The target is a DUF1827 family protein from Lactobacillus.

Target sequence: MKLTNLLQLINNLNQNINFFIRINDTRLPLSKITITNTECLIYPGKKALTKAQILSLIKNLHHKGISLKIVDKEKRIPIYGIQINLEKSIVTLV

Starting nanobody, numbered sequentially along its chain: QVQLVETGGGLVQPGGSLRLSCTASGFTFSSYAMNWVRQAPGKGLEWLSGILSSGGHTYYADSVKGRFTISRDNAKNTLYLQMNSLQPDDTAVYFCAKADGELIFFQPTRGAIDYWGQGTQVTVSS

Backbone model:
């Protein structure tokens, strides 16, 4: 999954929607983003980032066609899709 | 128990249209997002479109946006894909897919799909 693919899917979602990631059947807050030349790496933590916070973190990135990966400890986990819960205002990357 | 049956495929000329249907049974259809995926000969799975359980929110791959329309009728347990402006590159087996909850795929793998149907063949040829 590329960062541009995610941005297209979430374009019409509320700016305050909270982001989570699934690791080993557990939903964890998406709390940190690290950008490399080829990858957007996302990490679990204690507090979920909102859509607005994620967009702010990537606003100066020239090329958003980079890969999006979950990092669990030292392992990179591919992302196959998103699970959307509009009632709870959350998105989970899976 | 869970069953998904795709219909409506066939042979069509370039520029033509087809409407695919997917009839669902064995689960509460109205509680799940549904997705359309396809597999061209010798290629992997490609996600095309997804729709949330209510039918009010739809998503499309860039390759089909503007040409394909996903819809659902929860009273009939049926998912639809209207395909317009078909081209030879659209030739594939088309599957409807059920996964966990309100899941929209973007890079489907066979392991990430709980259930999918037998598929329906679409061939676009002059």
């Amino acid at each position: 999954m590329k960062l541009t693919n995610l941005l297209q899917l979430i374009n019409n979602l509320n700016q305050n929607i909270n982001f989570f990631i699934r690791i080993n059947d557990t939903r964890l807050p998406l709390s940190k983003i690290t950008i490399t030349n080829t990858e957007c790496l996302i990490y679990p933590g204690k507090k979920a980032l909102t859509k607005a916070q994620i967009l702010s973190l990537i606003k100066n990135l020239h090329h958003k066609g980079i890969s999006l990966k979950i990092v669990d400890k030292e392992k990179r986990i591919p992302i196959y899709g998103i699970q959307i819960n509009l009632e709870k205002s959350i998105v989970t990357l899976v | 128990q869970v069953q998904l049956v795709e219909t409506g495929g066939g042979l069509v000329q370039p520029g033509g249209s087809l409407r695919l249907s997917c009839t669902a049974s064995g689960f509460t259809f109205s509680s799940y997002a549904m997705n359309w995926v396809r597999q061209a000969p010798g290629k992997g799975l490609e996600w095309l479109s997804g729709i949330l359980s209510s039918g009010g929110h739809t998503y499309y791959a860039d390759s089909v946006k503007g040409r394909f329309t996903i819809s659902r009728d929860n009273a009939k347990n049926t998912l639809y894909l209207q395909m317009n402006s078909l081209q030879p590159d659209d030739t594939a087996v088309y599957f409807c897919a059920k996964a966990d909850g309100e899941l929209i795929f973007f890079q489907p793998t066979r392991g990430a799909i709980d259930y999918w149907g037998q598929g329906t063949q679409v061939t676009v040829s002059s």

None of these binders was made or tested; all structures and binding effects are predictions.

The first candidate, I104E/F106M, is predicted to be highly unfavorable to binding. In the starting design, CDR3 residues Ile104 and Phe106 form backbone hydrogen bonds with target Ile82 and Tyr80 respectively, and Phe106 rests against target Met1, Asn5 and Leu9. The variant has no reliable bound position, possibly because glutamate brings a charge beside nonpolar target residues.

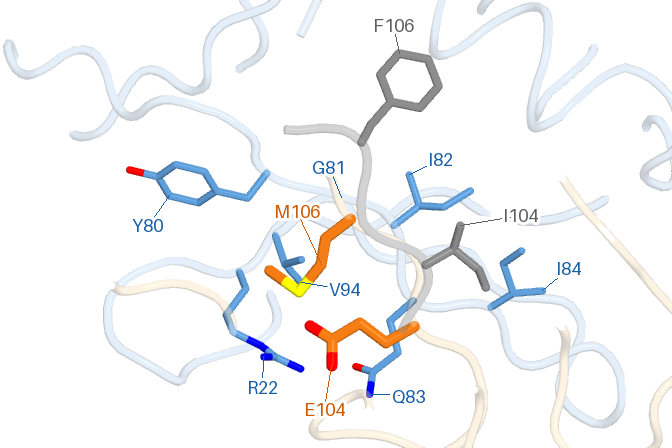
F106M and I104E overlaid on the earlier pose, with old side chains gray, new ones orange and target residues, including Tyr80 and Ile82, blue. Here and below, any dashes link polar atoms that lie close in one sampled model; the text goes by what most predictions agree on, which may be fewer bonds.

The binder with L103W/I104Y/Q107M is a far weaker predicted hit than the starting design, still the current lead. Binder Leu103 originally lies against target Ile82 and Gln83, and binder Gln107 against target Met1. No convincing complex emerges; two bulky neighboring rings may crowd the backbone pairing.

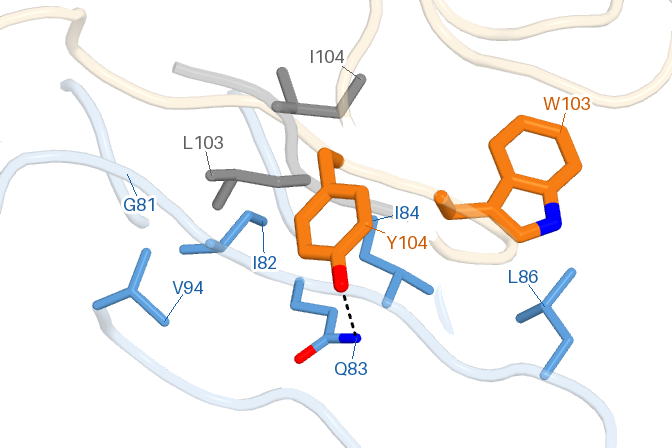
I104Y and L103W near target Ile82, Gln83 and Ile84.

The Y59W/L103F/A112W variant is modelled to bind more strongly and becomes the current lead. In CDR2, Trp59 keeps tyrosine's contacts with target Leu9 and Ile84, adding Asn12 and a hydrogen bond to the Leu9 backbone. In CDR3, Phe103 covers target Gly81, Gln83 and Val94, while Trp112 reaches target Tyr80 and Val94, where alanine had no lasting contact. The larger rings plausibly bury more nonpolar surface, though none can be credited alone.

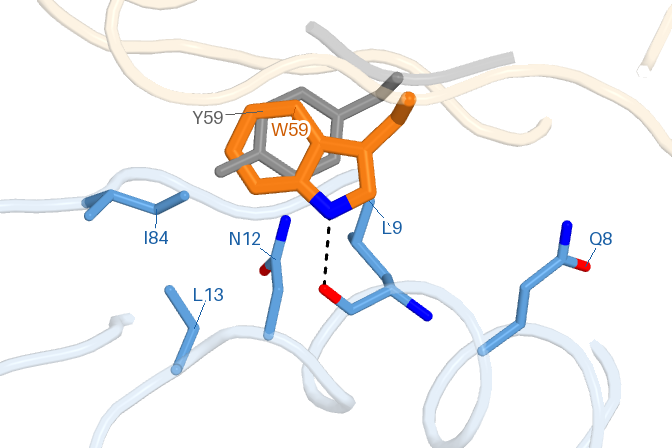
Y59W beside target Leu9, Asn12 and Ile84.

L52A/D100S/F103W is a large predicted loss for binding, with no dependable pose. In the current lead, Leu52 touches target Ile84 and Leu86, and Asp100 makes a backbone hydrogen bond to target Gln83. Trimming the leucine may remove support, and tryptophan may fit poorly at 103.

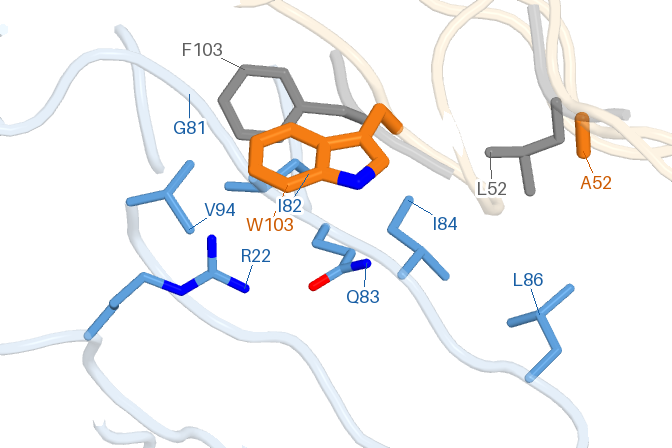
F103W and L52A near target Gln83, Ile84, Leu86 and Val94.

F106R is computed to give a better binder and is carried forward. Arg106 retains phenylalanine's contacts with target Met1, Asn5 and Leu9 and its backbone bond to Tyr80, while binder Leu52 eases away from target Leu86. The contacts do not explain the gain; perhaps a long, flexible chain with a charged tip suits this partly polar patch better than a ring.

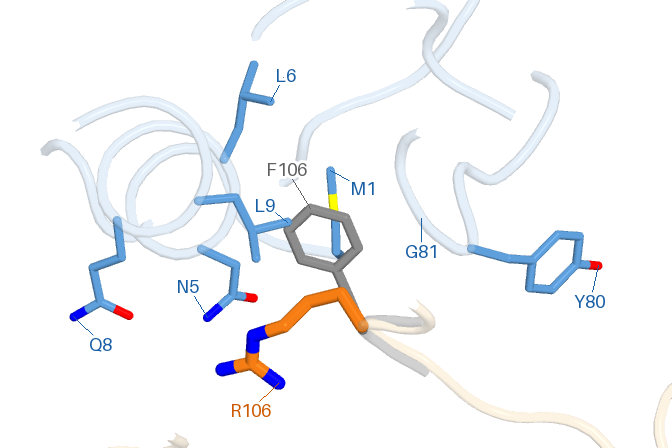
F106R beside target Met1, Asn5 and Leu9.

Placed in the current lead, S54N/E102N/R110P seems unfavorable to predicted binding. Binder Asn102 touches target Ile84 and pairs with its backbone just as glutamate does, and binder positions 54 and 110 make no consistent contact before or after. The interface offers no clear cause.

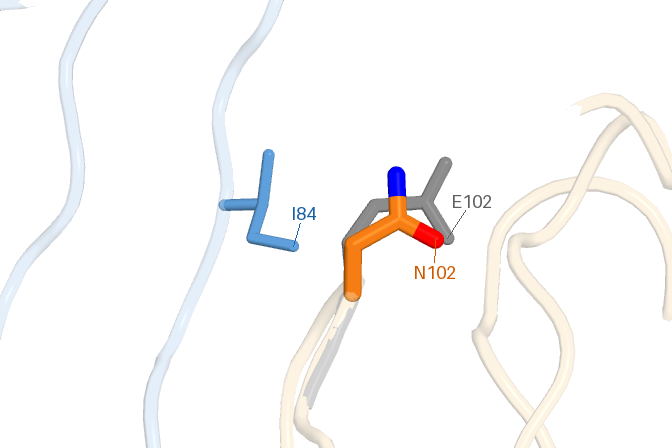
E102N beside target Ile84.

With R106Y, the binder is a weaker predicted hit than the current lead. Tyr106 keeps arginine's contacts and adds a hydrogen bond to target Asn5, and binder Gln107 gains one to the backbone of target Met1. Extra hydrogen bonds do not guarantee improvement, and arginine is again preferred to a ring.

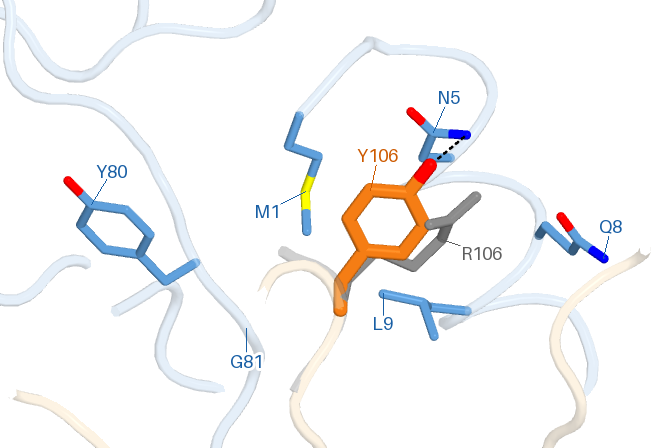
R106Y near target Met1, Asn5 and Leu9.

The F103W/R106T/Q107L candidate is expected to bind far less strongly than the current lead. Binder Trp103 and Leu107 preserve their predecessors' contacts, but the short Thr106 loses target Met1 and Asn5, keeping Leu9 and the Tyr80 backbone bond. Lost reach is a plausible cause, although the other changes may contribute.

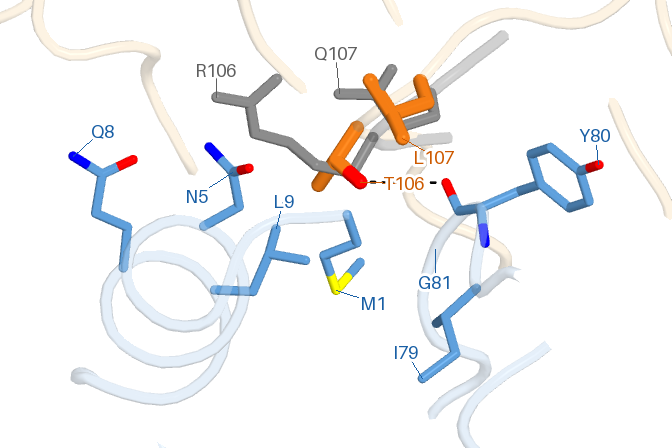
R106T and Q107L near target Met1, Asn5, Leu9 and Tyr80.

H57L/E102N is a predicted gain for binding, and both changes are kept. Binder Leu57 only grazes target Asn12 and Leu13, much as histidine does, and binder Asn102 holds target Ile84 as before. The nearly unchanged contacts leave the gain unexplained. Since E102N also appeared in a losing candidate, the changes accompanying it seem to matter.

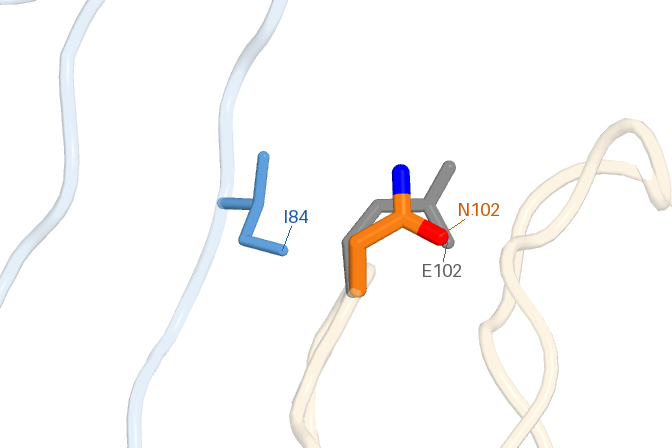
E102N next to target Ile84.

L57G/W59V/N102H is computed to give a much worse binder, which cannot be placed on the target with confidence. Valine lacks the ring with which binder Trp59 covers target Leu9 and Ile84, and glycine may loosen CDR2. His102 also alters a binder residue paired with target Ile84.

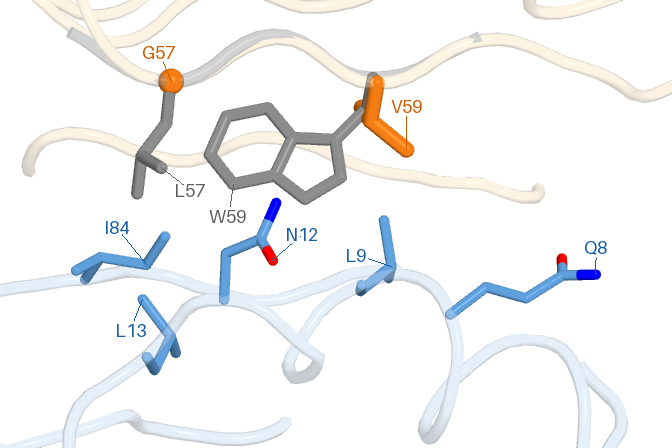
W59V and L57G overlaid on the earlier pose, near target Leu9, Asn12 and Ile84.

In the current lead, L52F/G101T/I104V appears highly unfavorable to modelled binding, leaving no settled pose. Binder Leu52 and Gly101 only brush target Leu86 and Gln83, respectively. Enlarging them may cause crowding or restrict the loop, while valine shortens the binder residue paired with target Ile82.

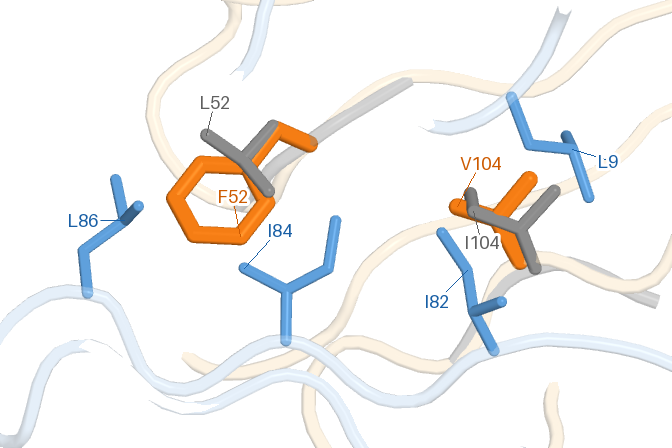
I104V and L52F near target Leu9, Ile82 and Leu86.

The binder carrying I104L/T109I is a far weaker predicted hit, with no trustworthy complex. The current lead pairs Ile104 with target Ile82 and sets Thr109 against target Tyr80. Leucine has the same backbone groups as isoleucine, so side-chain shape at 104, or the lost hydroxyl and added bulk at 109, may be responsible.

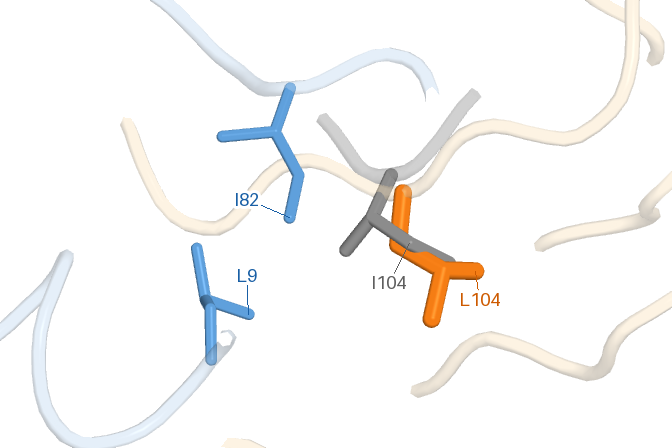
I104L beside target Leu9 and Ile82.

The S31K/R110P/W112S variant is predicted to bind more strongly and takes over as the current lead. Binder Ser112 keeps target Tyr80 but gives up Val94, and binder Phe103 gains contact with target Ile82. Lys31 in CDR1 and Pro110 in CDR3, like their predecessors, make no stable contact. A large ring at 112 seems dispensable, and proline might steady the loop, but neither effect is isolated.

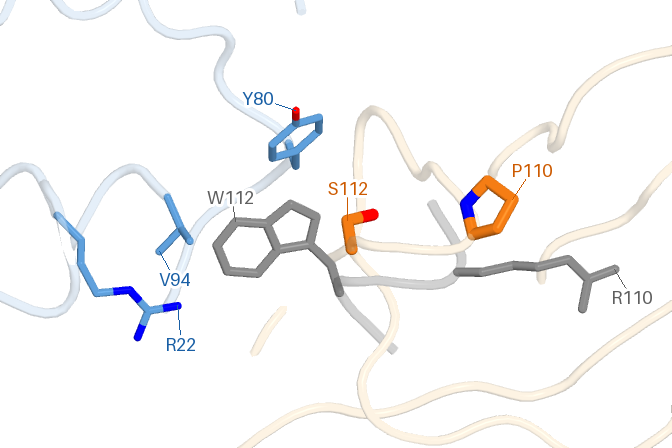
W112S and R110P with target Arg22, Tyr80 and Val94.

W59Y/I104L/R106F is a large loss for computed binding. Binder Tyr59 still meets target Leu9 but loses the hydrogen bond to it and the Ile84 contact, and binder Ser112 leaves target Tyr80. Positions 104 and 106 keep their contacts. The reduced grip at 59 and the reversal of the favorable F106R change may both count.

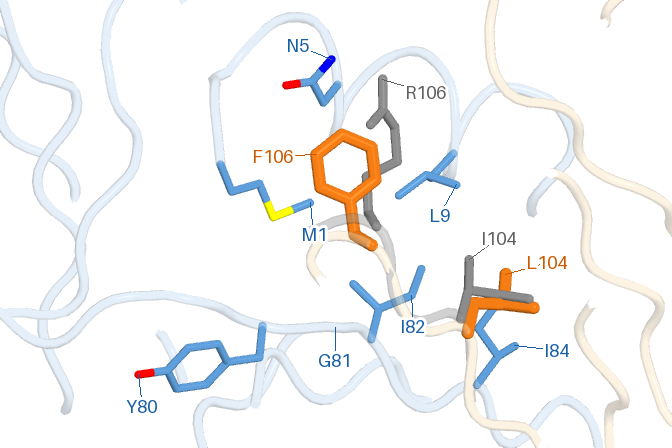
R106F and I104L near target Met1, Leu9 and Ile82.

L52V/F103I/Q107E is expected to make a much worse binder. Binder Ile103 touches target Tyr80 and Val94, abandoning Gly81, Ile82 and Gln83. Binder Val52 sits out of contact, Asp100 loses its bond to target Gln83, and Thr109 leaves target Tyr80. New hydrogen bonds from binder Glu107 and Asp62 to target Met1 and Gln8 apparently cannot offset the poorer coverage of the strand.

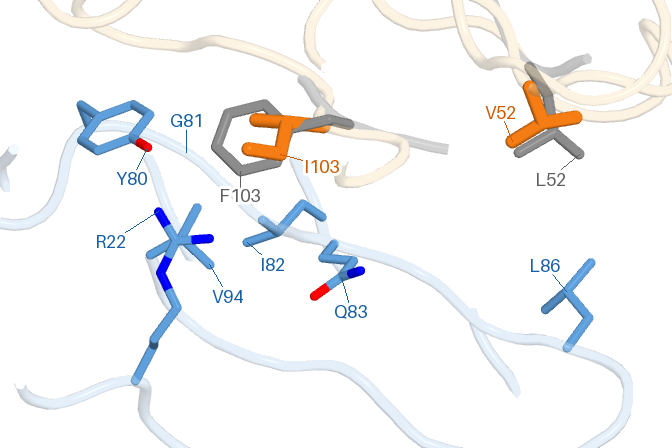
F103I and L52V near target Tyr80, Gln83, Leu86 and Val94.

L57G/W59Y/D100P, placed in the current lead, looks strongly unfavorable to predicted binding and yields no credible pose. Proline constrains the backbone and lacks an amide hydrogen, so it may disrupt the bond from binder position 100 to target Gln83. Tryptophan's hold on target Leu9 and Ile84 is removed as well.

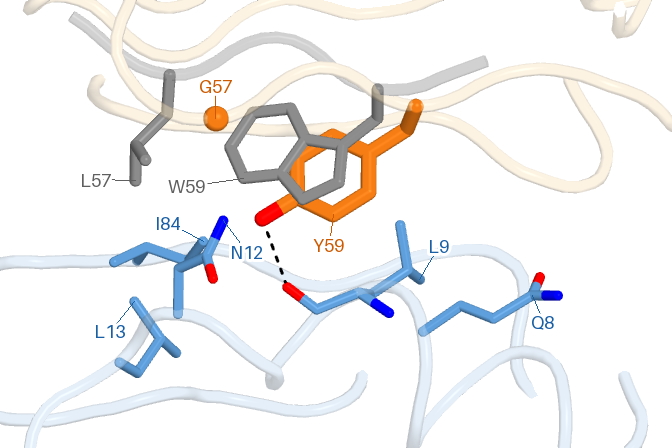
W59Y and L57G near target Leu9, Asn12 and Ile84.

The binder with R106F/Q107N is a far weaker modelled hit than the current lead. Both positions keep their backbone bonds to target Tyr80, and Phe106 matches arginine's contacts. The shorter Asn107, however, no longer lies against target Met1 and Tyr80, which probably adds to the cost of losing arginine.

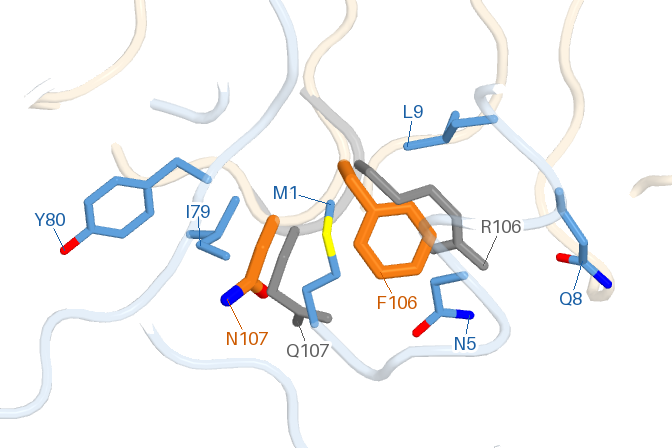
R106F and Q107N beside target Met1, Asn5 and Tyr80.

The N102S/I104V/T109N variant is predicted to bind far less strongly, and its placement is uncertain. In the current lead, these positions meet target Ile84, Ile82 and Tyr80, respectively. Smaller side chains at 102 and 104 may give the backbone pairing too little support.

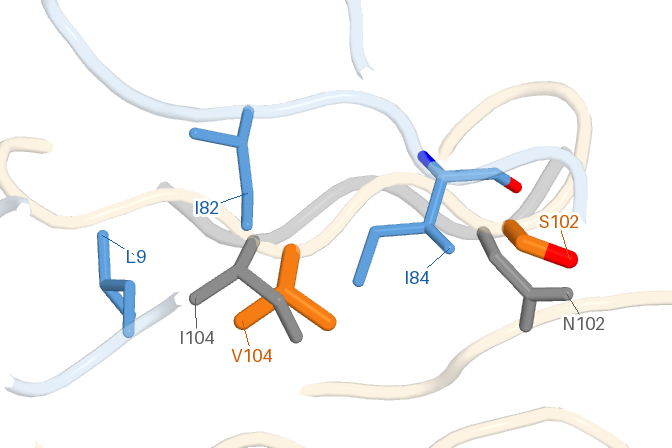
N102S and I104V near target Leu9, Ile82 and Ile84.

L57P/I104V/T109Y is computed to give a much worse binder, without a well-defined complex. Proline may distort CDR2 near target Asn12 and Leu13, and tyrosine may be too large where binder Thr109 meets target Tyr80. Binder Ile104, paired with target Ile82, is again replaced, so the causes cannot be separated.

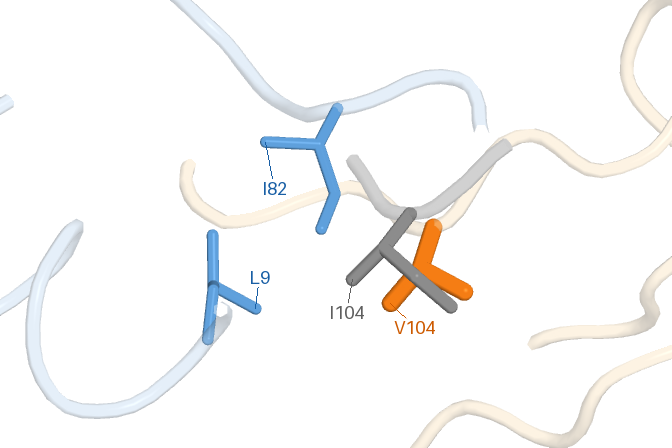
I104V beside target Leu9 and Ile82.

The best design overall carries S31K/H57L/Y59W/E102N/L103F/F106R/R110P/A112S. It is predicted to bind far better than the starting nanobody, with a confidently modelled interface.

Final sequence: QVQLVETGGGLVQPGGSLRLSCTASGFTFSKYAMNWVRQAPGKGLEWLSGILSSGGLTWYADSVKGRFTISRDNAKNTLYLQMNSLQPDDTAVYFCAKADGNFIFRQPTPGSIDYWGQGTQVTVSS

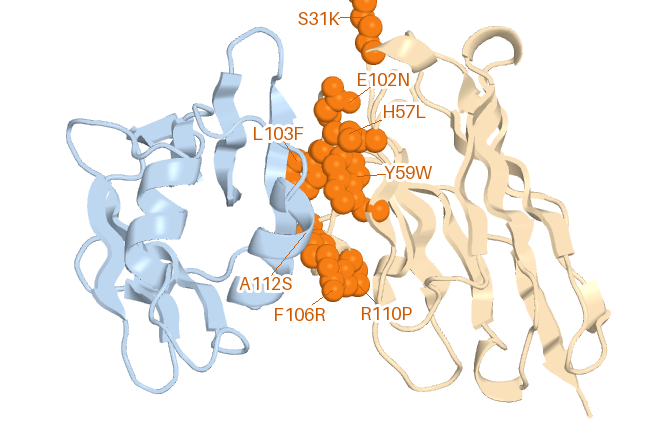
The whole final complex, with the target pale blue, the binder pale orange and side chains that differ from the start as orange spheres.

The predictions favor a CDR3 that runs along the target strand from Tyr80 to Ile84, held by backbone hydrogen bonds from binder positions 100, 102, 104, 106 and 107. The clearest side-chain preference, and the only one isolated by single changes, is for long, flexible arginine over phenylalanine or tyrosine at 106, against target Met1, Asn5 and Leu9. Combined changes suggest tryptophan at 59 to span target Leu9 and Ile84, phenylalanine at 103 to cover target Gly81 to Gln83 and Val94, and glutamine at 107 to reach target Met1 and Tyr80. Small side chains at 109 and 112 suffice beside target Tyr80.

The predictions also favor keeping binder Ile104: every candidate replacing it fares far worse, even with leucine or valine, though always alongside other changes. With the same caveat, they disfavor smaller residues at 59, tryptophan or isoleucine at 103, shorter side chains at 106 and 107, and replacement of binder Leu52, Asp100 or Thr109.